# A three-helix minibinder against a LytTR-family DNA-binding domain

The target is the LytTR family transcriptional regulator DNA-binding domain-containing protein from Paenibacillus polymyxa, possibly just one domain of it.

Target sequence: MIEDDHEIFGTEVVEIGELARVGFFKVSDIFFVDIFKPKKNYEVPRFHTKQGIFTVTLTLSDVKEGLPSLTALDGGRLINLKNVDFIEETPYGPIVHFLDTDYTTQMAQRKLKYFRHLVKKEPKIRRNFKEI

Starting minibinder: MRVSLEDLSREELLEVVSKLIQKYADDPEFIDYVEAMVQRYVYGESPDEPFLRRFIRRVRRGQIEELEERLEEFIEEELRRR

Here is the predicted structure of the unmutated complex.
């Protein structure tokens, strides 16, 4: 069982033409994990963190087993609920927003019922002044 | 001089391994092995580390010995250049 202050070693996702680098990130600094597919038939988990974006040479199932504090949103996405700011409802589905970052990720509409307490209330827009 | 991952400072580890993945970018099995061994070092030899346990089960026994030798040689050479 890996604790929140543990560090994970990974390979940083860099821009084309930049030299590949490795680094450490804390479990507590994870916002969300998705699947990165750099080539056909090769998938690795991609960690979006306060320290940057990293890949680790494992499967998403390995991450679920090793980091049980992460919450599954669907078959391809895990989130760290401790870093969630709010969930935004949109016509294209719910979007998860995280604390202190612009990172976002989508979630399945069917899962929203388990996170209603995180949904941001939309402001009411009144265009008909005949209503009270 | 004989050196392993356990002898490196954090700064040396990051520098040496970054150079390794740059040099061996087209050898994903070797890179996967190195990443697994760094994870083992970072977490100690805890038997509950799911990453290392799964990698070791997937790699042939004879390959592990070859991969280990390659890693040690790379580390020794990089430290010699410093």
């Amino acid at each position: 069982m890996i604790e929140d202050d543990h560090e994970i070693f990974g390979t940083e996702v860099v821009e084309i033409g930049e030299l590949a680098r490795v680094g450490f990130f804390k479990v507590s600094d994870i916002f969300f994990v998705d699947i990165f597919k750099p080539k056909k038939n090769y998938e690795v988990p991609r960690f979006h963190t306060k320290q940057g974006i990293f890949t680790v040479t494992l499967t998403l199932s390995d991450v679920k087993e090793g980091l049980p504090s992460l919450t599954a949103l669907d078959g391809g996405r895990l989130i760290n609920l401790k870093n969630v700011d709010f969930i935004e409802e949109t016509p294209y589905g719910p979007i998860v927003h995280f604390l202190d970052t612009d990172y976002t990720t989508q979630m399945a509409q069917r899962k929203l019922k388990y996170f209603r307490h995180l949904v941001k209330k939309e402001p009411k827009i009144r265009r008909n002044f005949k209503e009270i | 001089m004989r050196v392993s991952l356990e002898d490196l400072s954090r700064e040396e580890l990051l520098e040496v391994v970054s150079k390794l993945i740059q040099k061996y970018a087209d050898d994903p099995e070797f890179i996967d092995y190195v990443e697994a061994m760094v994870q083992r070092y970072v977490y100690g030899e805890s038997p509950d580390e799911p990453f290392l346990r799964r990698f070791i089960r997937r790699v042939r026994r004879g390959q592990i010995e070859e991969l280990e030798e390659r890693l040690e040689e790379f580390i020794e050479e990089e430290l010699r250049r410093r």

Every structure and every change in binding described here is computed; none has been measured.

## Helix 1, facing F24 and V22

What happens when two helix 1 residues change together, R10H and L13I?

Result: the mutant is inferior by the score, so the starting design remains the incumbent. There, R10 forms a salt bridge with the target's E7 and rests on its F24, which L13 also touches. The mutant's complex is not predicted confidently, so its contacts can't be read. Histidine is mostly uncharged near neutral pH, which may weaken the pairing with E7, but the two mutations aren't separated.

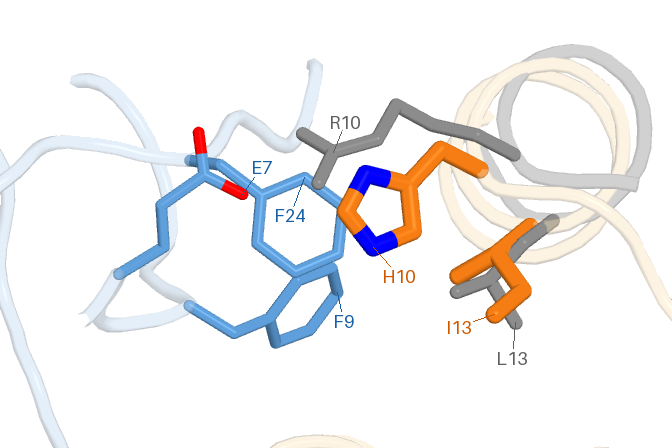
R10H and L13I beside the target's E7, F9 and F24, with the old side chains in gray, the new ones in orange and the target in blue. Each close-up shows one of several predicted models, with close polar atoms joined by dashes; the text follows the consensus of the predictions, so the two can differ.

Further along the helix, can S18L and I21K serve in place of the serine and isoleucine?

Result: the mutant is far inferior by the score, and the incumbent stays. S18 sits against the target's R21, and its side chain hydrogen-bonds to the backbone of V22; I21 covers A20 and R21. No reliable placement emerges for the new residues. Leucine can't make the serine's hydrogen bond, a likely part of the loss, though lysine's share is unknown.

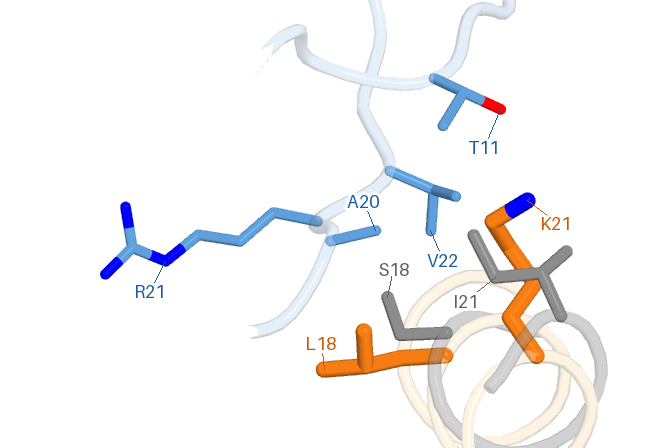
S18L and I21K near the target's T11, A20, R21 and V22.

## Helix 1 together with helix 3

What if helix 1 takes V17M while helix 3 takes R54E?

Result: the mutant is favored by the calculation and becomes the incumbent. V17 touches the target's V22, whereas M17 lies against F9. R54 has a salt bridge with D62; E54 gives that up and leans on L58. Nearby, P50 now touches E65, F51 reaches G66, and R53 forms a salt bridge with E65. These new contacts may repay the lost one, but the pair doesn't show which mutation helps.

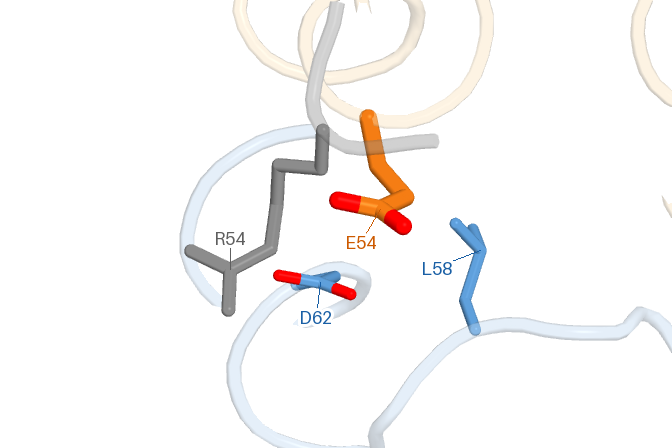
R54E beside the target's L58 and D62.

Do R10K on helix 1 and F55M on helix 3 keep the hold on the target?

Result: the mutant is strongly disfavored by the calculation, and the incumbent is unchanged. R10 pairs with the target's E7 and covers F24, while F55 nestles against V56 and L58. The mutant's own contacts are too uncertain to interpret. Methionine lacks phenylalanine's aromatic ring, which may cost packing, but R10K could equally be to blame.

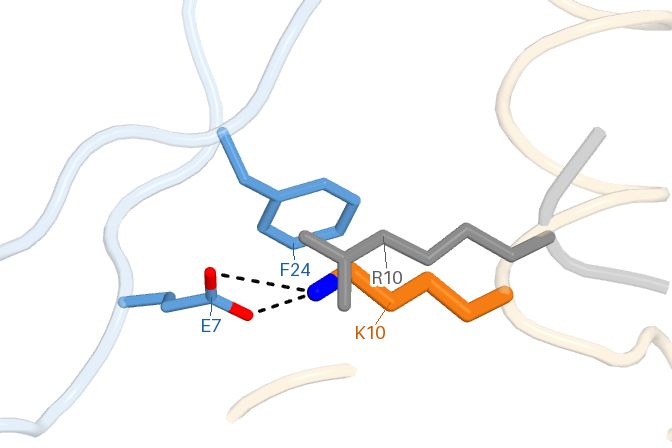
R10K beside the target's E7 and F24.

How does the interface respond to four mutations at once: R10K, E35D and Q39M on helices 1 and 2, and R58Y on helix 3?

Result: this mutant is far inferior by the score and is set aside. In the incumbent, E35 and R58 both hydrogen-bond to the target's T57, R58 also bonds to that residue's backbone, and Q39 bonds to the backbone of F9. R10 holds E7. The model gives no trustworthy view of the replacements. Methionine can't supply the hydrogen bond Q39 makes, one plausible cost among four mutations.

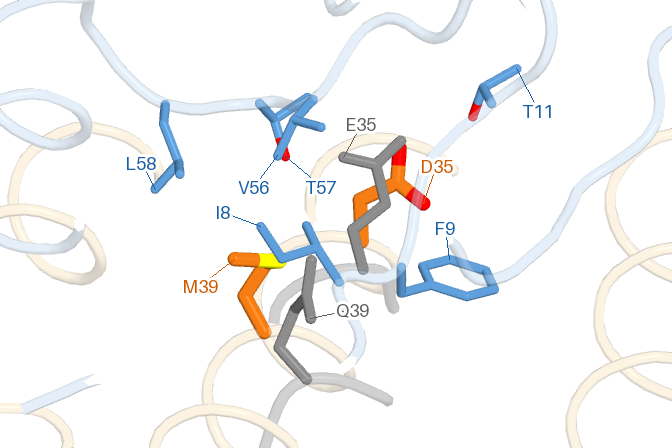
E35D and Q39M near the target's I8, F9, T11, V56, T57 and L58.

## Helix 2 and the loop that follows it

What do L13I on helix 1, D32A on helix 2, and P47I and E49T in the loop do together?

Result: the mutant is superior by the score and becomes the incumbent. I13 makes light contact with the target's F9, V22 and F24, where L13 rests on F24 alone. A32 settles on T57, which D32 only grazes. I47 and T49 lightly touch H6; before, P47 has no lasting contact and E49 just brushes G66. Elsewhere I21 gains T11, V38 gains F24, and Q39 trades its packing on F9 for a hydrogen bond to the backbone of E7. R53's salt bridge with E65 and R58's bond to the T57 side chain disappear. Small, nonpolar alanine may suit the spot by T57, but credit can't be divided among the four.

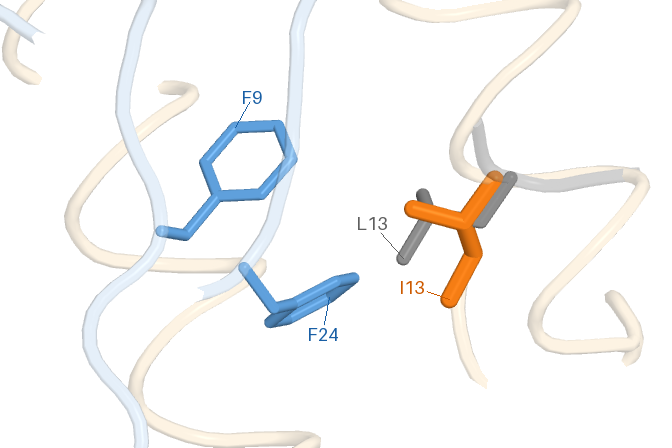
L13I beside the target's F9 and F24.

Can the interface take L14W, P28R, Y43E and F55L, spread over all three helices?

Result: the mutant is far inferior by the score, and the incumbent stands. L14 covers the target's V22, G23 and F24; Y43 packs against H6 and E7 and hydrogen-bonds to the backbone of E7; F55 covers V56 and L58. P28 merely skims Y42 and T57. The new arrangement is not resolved with confidence. Glutamate at 43 brings a negative charge toward E7, which may repel it, though nothing isolates that effect.

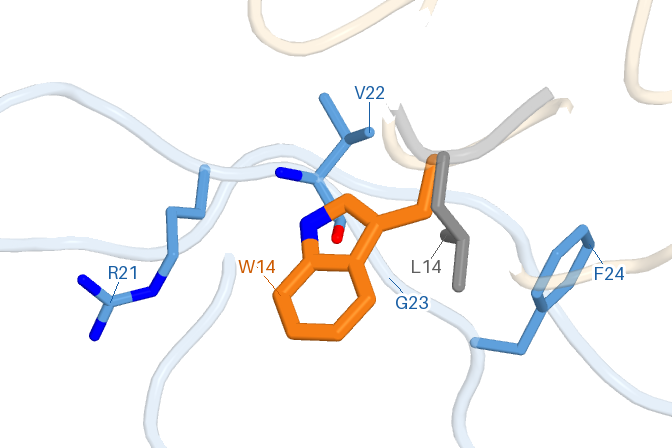
L14W near the target's R21, V22, G23 and F24.

What does Y43N do by itself?

Result: the mutant is heavily disfavored by the calculation, so Y43 stays in the incumbent. The tyrosine packs on the target's H6 and E7 and bonds to the backbone of E7. No firm position is predicted for N43. Asparagine is smaller and has no ring, yet it can still hydrogen-bond, so the contacts don't fully explain so large a drop.

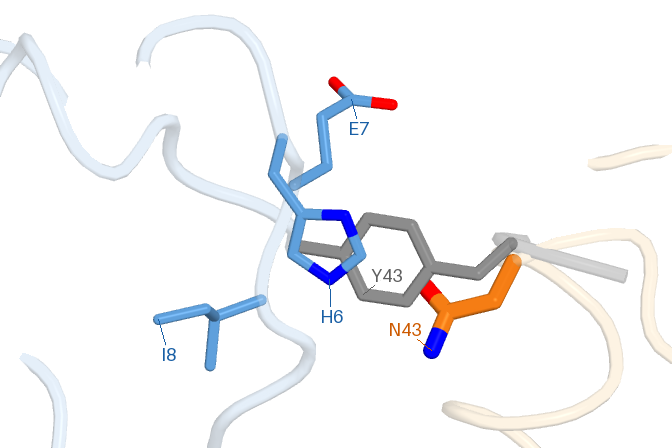
Y43N beside the target's H6, E7 and I8.

Next door, does V42I improve the contact with F24?

Result: the mutant is level with the incumbent by the score, and V42 is kept. Both side chains lie against the target's F24, and no other contact changes. One nonpolar side chain stands in for another of similar size, which probably explains the tie.

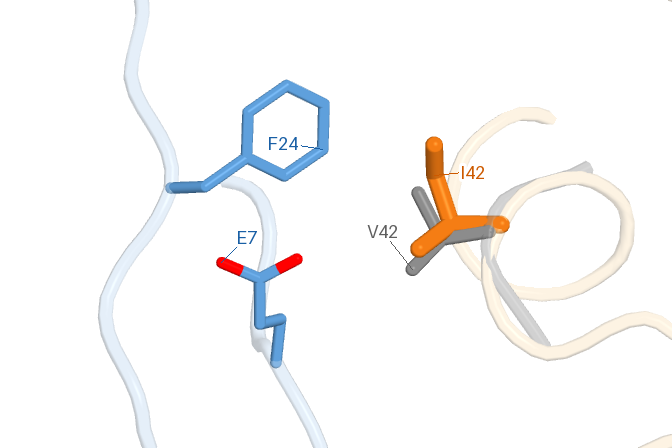
V42I beside the target's E7 and F24.

## Polar contacts and packing across the helices

Can S18R, Q22M, E35D and E54V replace four charged or polar residues?

Result: the mutant is far inferior by the score and isn't carried forward. S18 and Q22 hydrogen-bond to the backbones of the target's V22 and A20. E35 bonds to both the side chain and the backbone of T57. E54 touches L58 and D62, despite sharing D62's negative charge. The replacements have no dependable placement. Arginine at 18 would bring positive charge toward the target's R21, a possible penalty, but the four effects are mixed.

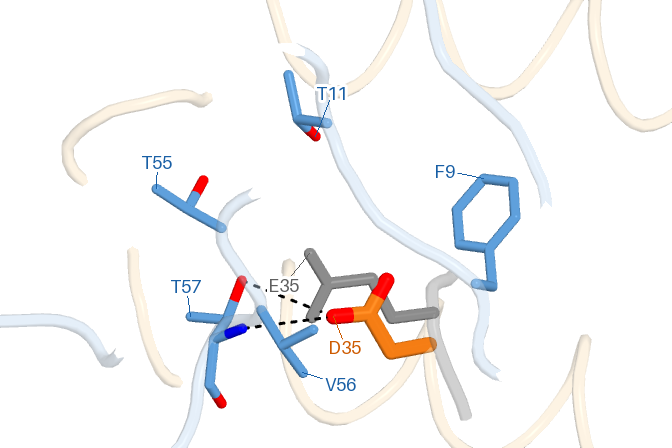
E35D near the target's F9, T11, T55, V56 and T57.

What if two hydrogen-bonding residues become nonpolar, S18F and Y43L?

Result: the mutant is strongly disfavored by the calculation, and the incumbent remains. F18 rests on the target's L19 instead of R21, and L43 packs on E7 and I8 instead of H6 and E7. I21 also loses A20 and R21, and Q22 loses L19. Neither new side chain can form a hydrogen bond, so the bonds to the backbones of V22 and E7 both vanish, which likely hurts.

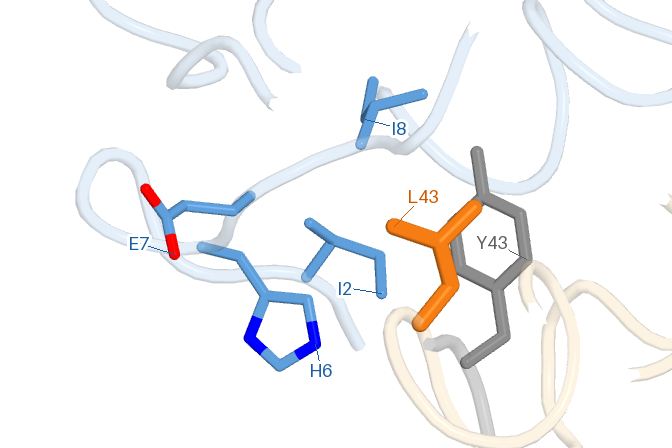
Y43L near the target's I2, H6, E7 and I8, with the old binder laid onto the new pose.

How do L14V, I31P, P50E and F51W fare together?

Result: the mutant is far inferior by the score, and the incumbent is kept. The whole pose shifts. V14 retains only F24 of the target's V22, G23 and F24. P31 gains T11, where I31 just grazes T57. F51 packs on I8, L58, V63, G66 and L67, and P50 on E65 and G66; W51 and E50 hold nothing steadily. M17 loses V22, I21 loses T11, and E35 swaps its packing on T57 for a hydrogen bond to T11. Glutamate at 50 may be repelled by E65, but the mutations can't be untangled.

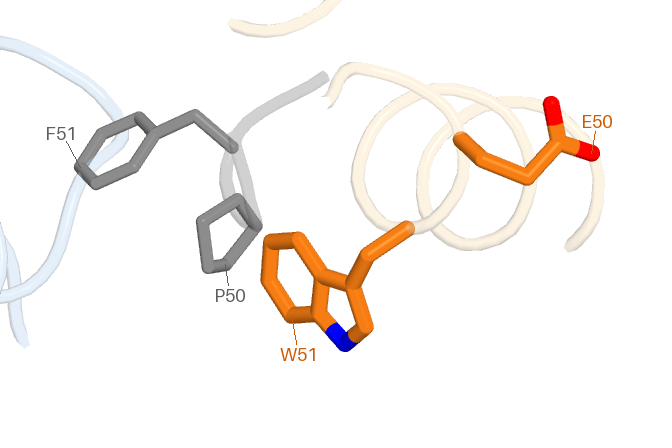
P50E and F51W, with the old binder laid onto the new pose and no target residue close enough to be drawn.

## Helix 1 and its neighbors

Does returning residue 13 to leucine, I13L, matter?

Result: the mutant ties with the incumbent by the score, and I13 stays. L13 packs more firmly on the target's F24, while I13 lightly touches F9, V22 and F24. L14 loses G23 in the exchange. The two side chains are equally nonpolar and alike in size, which fits the tie.

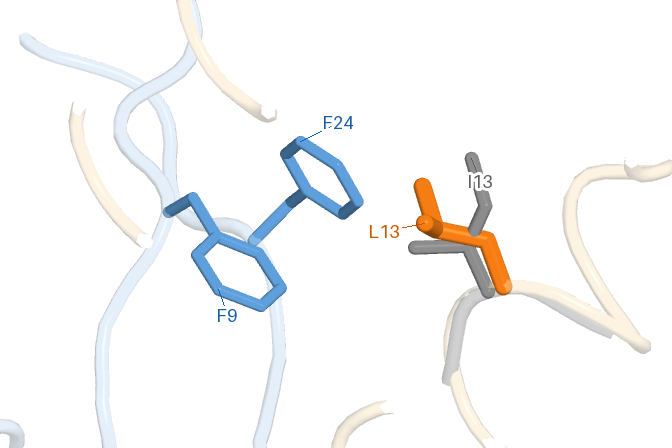
I13L beside the target's F9 and F24.

Can the nonpolar surface be trimmed with M17L, I21V, V42A and Y43L?

Result: the mutant is inferior by the score, and the incumbent holds. L17 keeps the target's F9 but loses V22. V21 keeps V22 but loses T11, A20 and R21. A42 no longer has a steady contact, and L43 touches E7 and F24 without the tyrosine's bond to the E7 backbone. Q39 regains F9 but gives up its own bond to that backbone, and P50 loses G66. Alanine is probably too small to replace valine against F24, though it is one change of four.

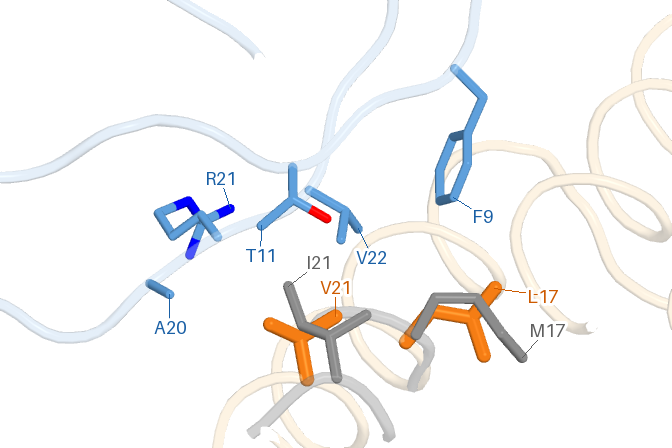
M17L and I21V near the target's F9, T11, A20, R21 and V22.

What about I21V paired with E54L on helix 3?

Result: the mutant is favored by the calculation and becomes the incumbent. V21 touches only the target's V22, fewer residues than I21 covers. L54 packs on D62 and E65, while E54 lies on L58 and D62. R57 now forms salt bridges with D62 and E65, and Q39 reaches I8 but loses its bond to the E7 backbone. P50 also leaves G66. Removing a negative charge beside D62 may help, but I21V isn't tested apart from it.

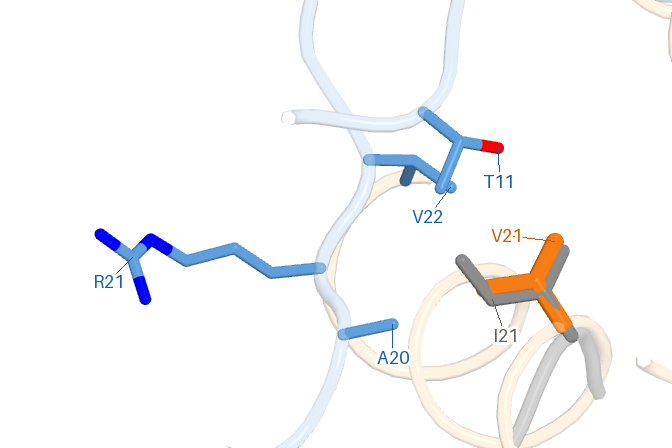
I21V near the target's T11, A20, R21 and V22.

Can V21L and V38E be added?

Result: the mutant is far inferior by the score, so both valines stay. V21 packs on the target's V22, and V38 on F9 and F24. The predicted complex is too unsure to show what replaces them. A charged glutamate is a poor match for two aromatic rings, a likely cause, though V21L could contribute.

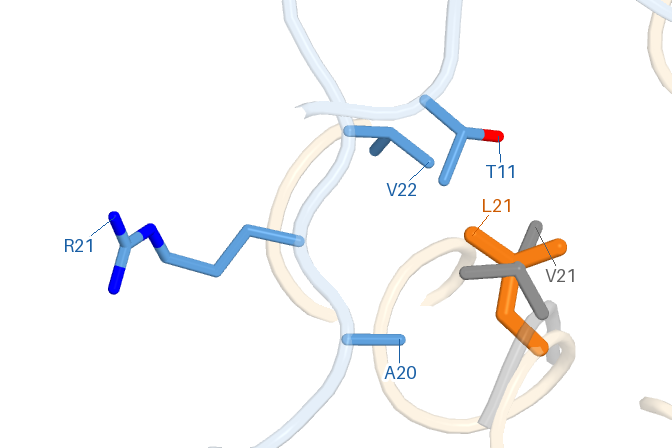
V21L near the target's T11, A20, R21 and V22.

## The H6 and E7 edge

How does Y43N behave in this incumbent, which carries V21 and L54?

Result: the mutant is superior by the score and becomes the incumbent. Here Y43 packs only on the target's H6. N43 touches H6 and E7 and hydrogen-bonds to H6 and to the backbone of E7. Q39 and E45 also gain hydrogen bonds to H6, and V42 gains E7, while L14 loses G23. Small, polar asparagine seems to suit this polar edge. The same mutation is heavily disfavored before I21V and E54L are present, and the contacts don't say why those two matter.

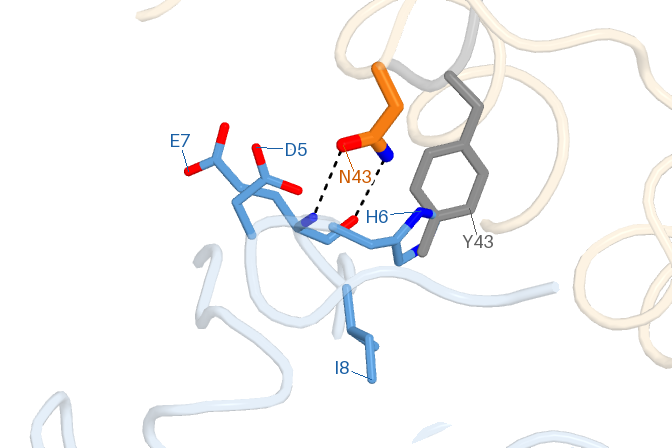
Y43N near the target's D5, H6, E7 and I8.

This last mutant is the best of the series, far superior to the start by the score, with a confidently predicted interface. It carries L13I, V17M, I21V, D32A, Y43N, P47I, E49T and R54L.

Final design: MRVSLEDLSREEILEVMSKLVQKYADDPEFIAYVEAMVQRYVNGESIDTPFLRLFIRRVRRGQIEELEERLEEFIEEELRRR

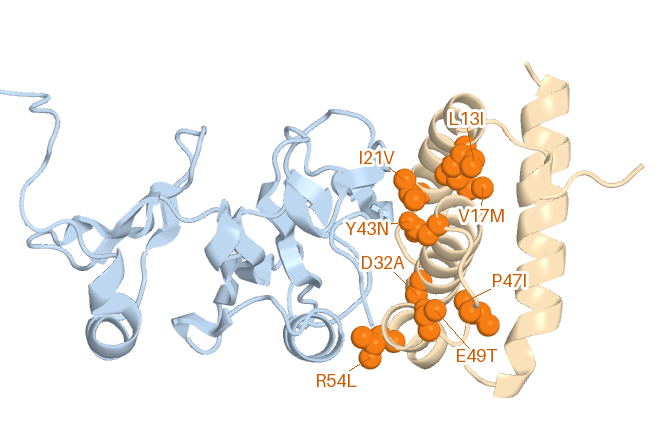
The whole final complex, with the target in pale blue, the binder in pale orange and the side chains that differ from the start as orange spheres.

## What this target wants from a binder

The predictions favor a nonpolar face on helices 1 and 2 against the target's F9, V22 and F24. Residues 13, 14, 17, 21, 38 and 42 supply it. Leucine and isoleucine are interchangeable at 13, as are valine and isoleucine at 42; a charge at 21 or 38 appears only in mutants that fare far worse.

Around that face, polar side chains do specific jobs: R10 for E7, S18 and Q22 for the backbones of V22 and A20, and E35 for T57. Every replacement tried at these four positions loses, but always alongside other mutations, so keeping them is prudent rather than proven. Residue 43 needs to hydrogen-bond at the H6 and E7 edge, and whether tyrosine or asparagine does it better depends on the rest of the design.

On helix 3, F51 and F55 offer aromatic packing, and R57 and R58 answer the acidic D62 and E65. Leucine at 54 belongs to the best design. Glutamate there is tolerated, but adding negative charge toward D62 and E65 looks risky.